The target was Dirigent protein 15 from Arabidopsis thaliana.

Target sequence: RHESYYGNTKPAKLNEEKVTRVRFYLHDTLSGQNPTAVRIAHANLTGGSASPVGFGSLFVIDDPLTVGPEKHSKEIGNGQGMYVSGCKDLSKFTIVMYADLAFTAGKFNGSSISIFSRNPVAEEVGEREIAIVGGRGKFRMARGFVKVKTNKIDMKTGDAVLRYDATVYHY

Starting design, a helical minibinder of 67 residues: SSDEIADQLGTIKVMYLVVMRFHELKVKAAVEANGGVETEEQRKAAEKKRREIEKIYKDNVVDILNQ

Modelled complex:
């Protein structure tokens, strides 16, 4: 019998679940003529301190992903999306990140992993975990986590190179 | 403008806090790799680096206020 907007429901038959581990470096550049992270909104709090990275700031990103930490390392994708500064206490600087980590080289070319997660930059600057909540292509229905390690940060500009060690469960 | 100066000062403060904490974690890891005993050389190097970070922060604040 035809239903309005949906078809038949059947038991699922899923392939055997796989785990894939990948490591790459994400380059978040706030400075210079060609920034990869741009603030597009910020809170205009009366009487409060207005900081470009303070609570309520929103950034759009298109950060290159590379094989190694070097500026000239081979690009293998882009991290695209946004992050917000989500902690009122600046000494506990925390972002909430929504980004798609899309691969443009190698066997995962055309696929991506999807991040939506708290990222406690200040309190866990050495190594922190963010959640994988989905994926596209070969990573459809993915789940997992990324261990993020600060490789380099420029104190004057905030420019950073971050190591991403992703553990991806997918089918 | 005063809004731009406040923005710049806030940014530098966050960067200082993040960089200083990163330094502290690297020092801790190096001591742990050395069996939990901090050598005098390690202590002096860590303090020197901490002072360098503080100087960069102070210089940046001065530059921002003088623009």
């Amino acid at each position: 019998r035809h239903e309005s907007y949906y078809g038949n429901t059947k038991p699922a038959k899923l392939n055997e679940e796989k785990v894939t581990r990948v490591r790459f470096y994400l380059h978040d550049t706030l400075s210079g003529q060609n920034p990869t992270a741009v603030r597009i909104a910020h809170a205009n709090l009366t009487g409060g301190s207005a900081s470009p990275v303070g609570f309520g700031s929103l950034f759009v990103i298109d950060d290159p992903l590379t094989v190694g930490p070097e500026k000239h390392s081979k690009e293998i994708g882009n991290g695209q999306g946004m992050y917000v500064s989500g902690c009122k206490d600046l000494s506990k600087f925390t972002i909430v990140m929504y980004a798609d980590l899309a691969f443009t080289a190698g066997k995962f070319n055309g696929s991506s992993i999807s991040i939506f997660s708290r990222n406690p930059v200040a309190e866990e600057v050495g190594e922190r975990e963010i959640a994988i909540v989905g994926g596209r292509g070969k990573f459809r229905m993915a789940r997992g986590f990324v261990k993020v390690k600060t490789n380099k940060i420029d104190m004057k500009t905030g420019d950073a190179v971050l190591r991403y060690d992703a553990t991806v469960y997918h089918y | 403008s005063s809004d731009e100066i406040a923005d710049q000062l806030g940014t530098i403060k966050v960067m200082y806090l993040v960089v200083m904490r990163f330094h502290e974690l690297k020092v801790k890891a190096a001591v742990e790799a050395n069996g939990g005993v901090e050598t005098e050389e390690q202590r002096k190097a860590a303090e020197k680096k901490r002072r360098e970070i503080e100087k960069i922060y102070k210089d940046n604040v001065v530059d921002i206020l003088n623009q």

The target site was made of strands and adjoining loops. It mixed nonpolar residues (Val53, Leu90, Phe93, Val121, Ile153, Met155) with acidic ones (Glu123, Glu124) and basic ones (Arg39, Lys92, Arg128, Lys156).

All structures and binding outcomes here were computed rather than measured. Each candidate was made from, and compared with, the best design so far, called the template. The first template was the starting design, which could not be placed reliably on the target.

## Candidate 1: position 7

Per the predictions, p.Asp7Val appeared to compromise binding slightly. It replaced a carboxylate in the binder's helix 1 with a branched nonpolar side chain. Neither version had a dependable pose, so contacts could not explain the loss. The template kept Asp7.

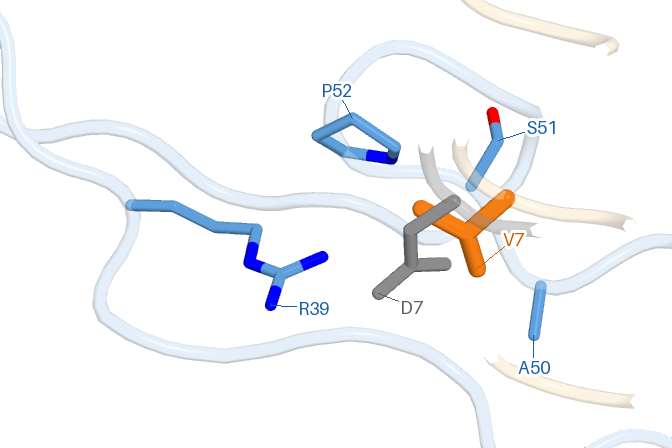
The p.Asp7Val mutation, with the old side chain in gray, the new one in orange, and target Arg39, Ser51 and Pro52 in blue. The close-ups each come from a single predicted structure, whose polar contacts are dashed; a bond that most other predictions lack is treated as absent in the text.

## Candidate 2: positions 15 and 60

Applied together, p.Met15Ala and p.Asn60Leu yielded a binder predicted to be about equivalent to the template. The first trimmed a long nonpolar side chain in helix 1, and the second swapped an amide for a hydrocarbon in helix 2. Placement remained uncertain, their separate effects were unknown, and neither was kept.

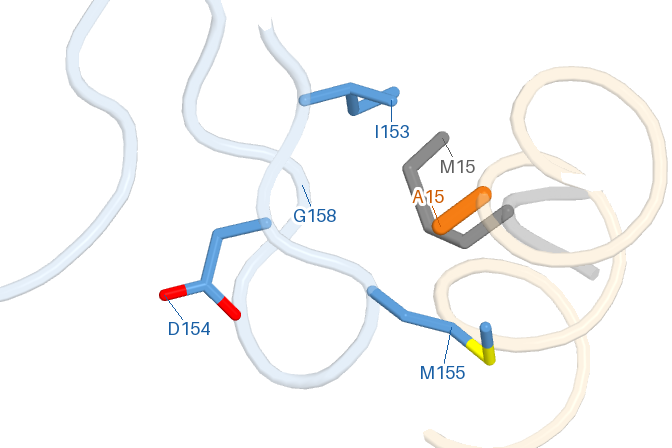
The p.Met15Ala mutation with target Ile153, Asp154, Met155 and Gly158.

## Candidate 3: positions 6 and 10

Carrying p.Ala6Thr and p.Gly10His, the binder was expected to bind much like the template. Both put larger, more polar residues early in helix 1, but no clear binding mode emerged to show what they touched. The template stayed unchanged.

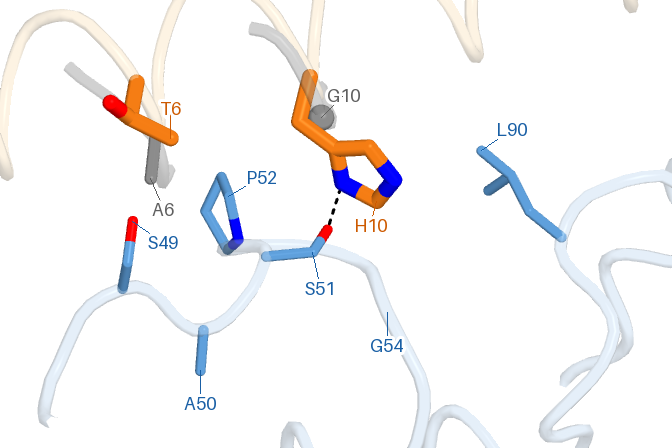
The p.Ala6Thr and p.Gly10His mutations with target Ser49, Ser51, Pro52 and Leu90.

## Candidate 4: positions 12 and 15

For the variant with p.Ile12Phe and p.Met15Trp, the computed verdict was detrimental. Two aromatic side chains about a turn apart on helix 1 may have been too bulky, though there was no trustworthy pose to support that reading. Neither mutation could be blamed alone, and both were dropped.

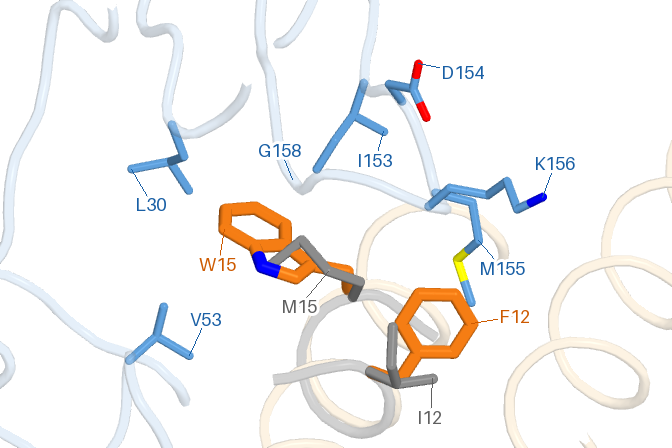
The p.Ile12Phe and p.Met15Trp mutations with target Val53, Ile153, Met155 and Lys156.

## Candidate 5: position 18

In the modelling, p.Val18Ser appeared to weaken binding. Serine is smaller and more polar than valine, so helix 1 may have lost useful nonpolar surface, although its position on the target was unresolved. The template retained Val18.

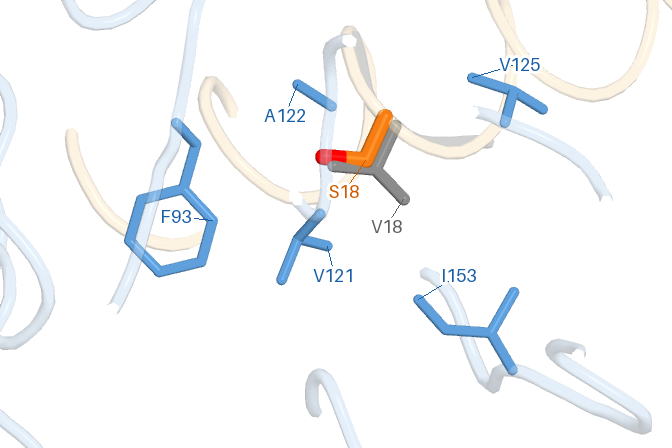
The p.Val18Ser mutation with target Phe93, Val121 and Ala122.

## Candidate 6: position 16

Applied to the template, p.Tyr16Leu yielded a binder predicted to hold the target more loosely. This helix 1 position lost its aromatic ring and hydroxyl at once, and without reliable contacts it was unclear which mattered. The mutation was discarded.

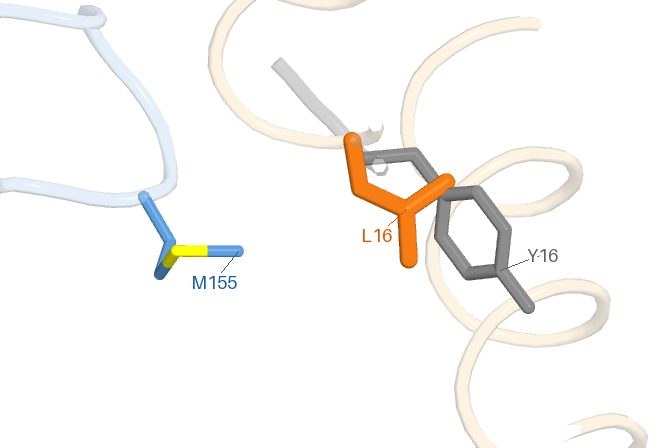
The p.Tyr16Leu mutation with target Met155.

## Candidate 7: position 56

With p.Ile56Tyr, the binder was predicted to differ little from the template. Helix 2 seemed to tolerate a large aromatic residue in place of a branched aliphatic one, but the complex remained poorly defined. The template kept Ile56.

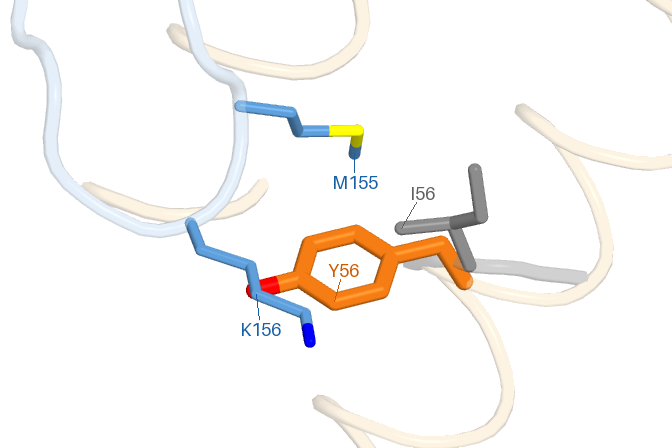
The p.Ile56Tyr mutation with target Met155 and Lys156.

## Candidate 8: position 18

The computed verdict on p.Val18Leu was inconsequential. Leucine added size while staying nonpolar, and it avoided the penalty seen with serine. That suggested hydrophobic character mattered more than exact shape here, though the pose was still unsettled. The mutation was not carried forward.

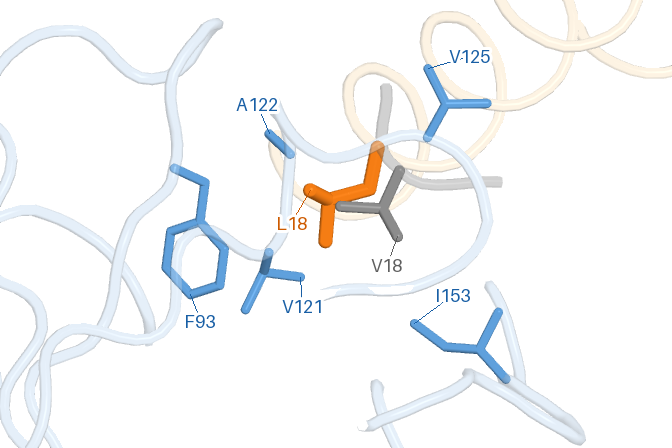
The p.Val18Leu mutation with target Phe93, Val121, Ala122 and Ile153.

## Candidate 9: position 18

According to the predictions, p.Val18Thr compromised binding. Threonine has nearly the shape of valine, with a hydroxyl in place of one methyl. No contacts could be trusted, but serine, leucine and threonine together implied that this binder position preferred a nonpolar side chain. Val18 stayed in the template.

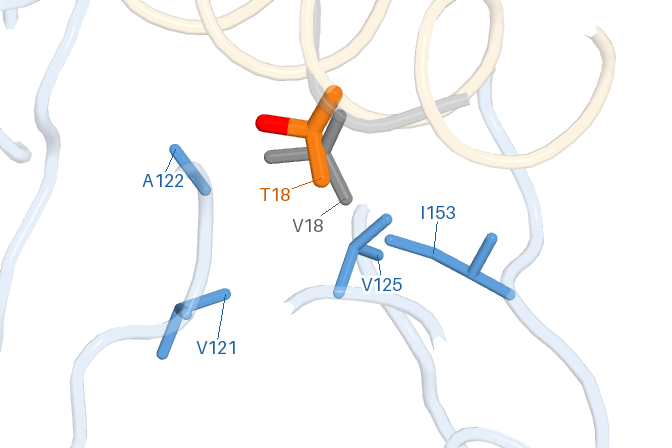
The p.Val18Thr mutation with target Val121, Ala122, Val125 and Ile153.

## Candidate 10: position 22

Introduced into helix 1, p.Phe22Gln yielded a binder predicted to be far tighter than the template. For the first time, the design took a well-defined position on the target. Its Gln22 hydrogen-bonded to the backbone of target Val121 and to target Thr150, and rested against target Ala122 and Glu124.

A phenyl ring cannot make those hydrogen bonds, so the flexible amide probably suited this polar patch better. With no reliable pose for the phenylalanine version, relief from the ring's bulk was also possible. This candidate became the template.

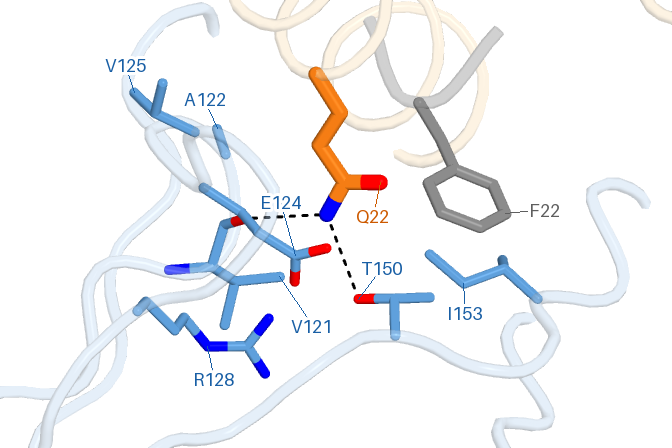
The p.Phe22Gln mutation with target Val121, Ala122, Glu124 and Thr150.

## Candidate 11: position 12

Carrying p.Ile12Ser, the binder was predicted to be slightly stronger than the template. In helix 1, Ile12 had leaned on target Lys156, whereas Ser12 hydrogen-bonded to the backbone of target Met155. In helix 2, binder Ile64 gained contact with target Lys156.

A small hydroxyl-bearing side chain can approach a loop backbone closely, and that bond, with the Ile64 contact, may have just outweighed the lost isoleucine packing. The mutation joined p.Phe22Gln in the template.

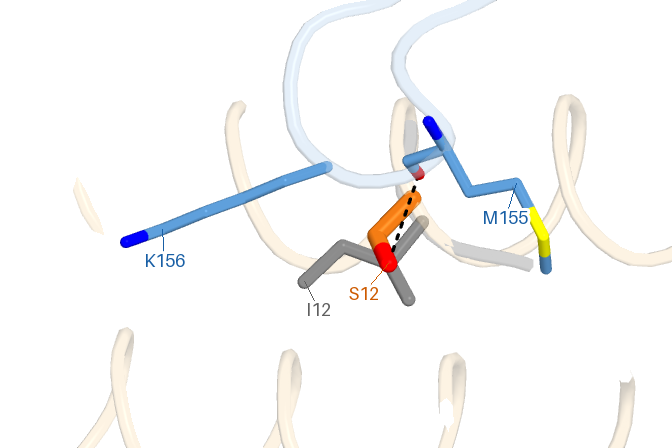
The p.Ile12Ser mutation with target Met155 and Lys156.

## Candidate 12: positions 22 and 39

For p.Gln22Arg with p.Thr39Ser, the computed verdict was slightly beneficial. Binder Arg22 kept the glutamine's hydrogen bond to the target Val121 backbone and its packing against target Ala122 and Glu124. It added a salt bridge to that glutamate and restored the bond to target Thr150, which the template had lacked. It also lay near the like-charged target Arg128.

Elsewhere, binder Lys26 met target Val125, binder Arg21 came against the similarly positive target Lys92, and binder Val19 lost touch with target Ile153. Position 39, in a binder loop, made no lasting target contact before or after. The arginine seemed the likelier source of the gain, perhaps tempered by charge repulsion, but neither mutation was tested alone. Both entered the template.

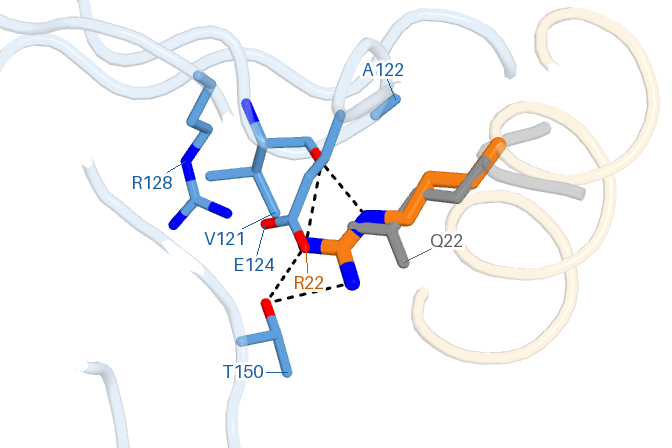
The p.Gln22Arg mutation with target Val121, Glu124, Arg128 and Thr150.

## Candidate 13: positions 22 and 57

Per the modelling, p.Arg22Tyr with p.Tyr57Val appeared to compromise binding severely. The binder no longer had a credible placement. Its Arg22 had supplied hydrogen bonds to target Val121 and Thr150 and a salt bridge to target Glu124, while its Tyr57, in helix 2, had only grazed target Met155.

Replacing the arginine was the more plausible cause, since designs with another aromatic residue there, phenylalanine, had also lacked a defined pose. A contribution from position 57 could not be excluded. Both mutations were rejected.

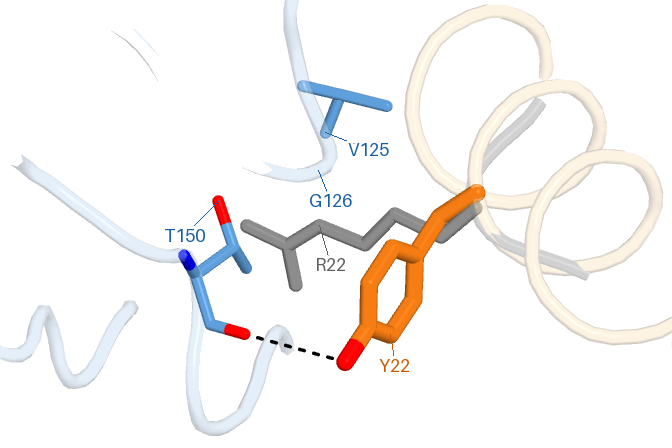
The p.Arg22Tyr mutation, with the old binder laid onto the new pose, and target Val125, Gly126 and Thr150.

## Candidate 14: position 63

Applied to helix 2, p.Asp63Glu yielded predicted binding roughly equal to the template's. Binder Asp63 had formed a salt bridge with target Lys156, and the longer Glu63 kept it while also lying against the lysine. Either acid apparently served, and the added packing brought no evident benefit. The template kept Asp63.

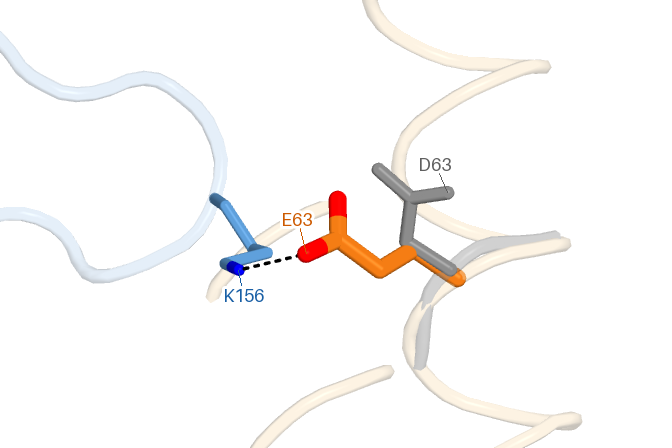
The p.Asp63Glu mutation with target Lys156.

## The resulting design

Candidate 12 was the best overall, with predicted binding far better than the starting design's. It differed from the start by p.Ile12Ser, p.Phe22Arg and p.Thr39Ser, and its interface was modelled with confidence.

Final sequence: SSDEIADQLGTSKVMYLVVMRRHELKVKAAVEANGGVESEEQRKAAEKKRREIEKIYKDNVVDILNQ

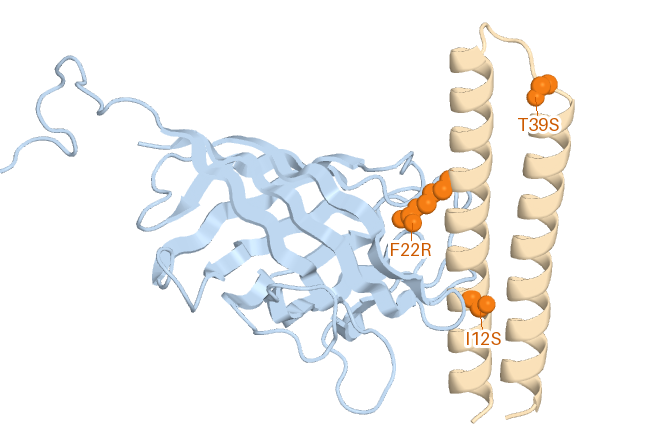
The whole final complex, with the target in pale blue, the binder in pale orange, and side chains that differ from the start as orange spheres.

## What the target wanted

The predictions favored an interface carried mainly by helix 1, with a long, flexible hydrogen-bond donor at binder position 22 reaching the target's Val121 backbone and Thr150. Glutamine sufficed, and arginine could also pair with target Glu124. At binder position 12, they mildly preferred a small serine bonded to the target Met155 backbone.

They also favored a nonpolar middle to that helix. In the final model, binder Val18 sat against target Phe93, Val121 and Ala122, which probably explained why valine or leucine suited that position. Binder Val14 met target Val53, Leu90 and Phe93, while binder Met15, Tyr16 and Val19 gathered around target Met155. Acidic residues flanked this core: binder Asp7 paired with target Arg39, a possible reason valine did slightly worse there, and either acid at binder position 63 paired with target Lys156.

The predictions argued against polar residues at binder position 18, leucine for Tyr16, valine for Asp7, and aromatic residues at positions 12 and 15 together. Above all, they pointed away from an aromatic ring at position 22.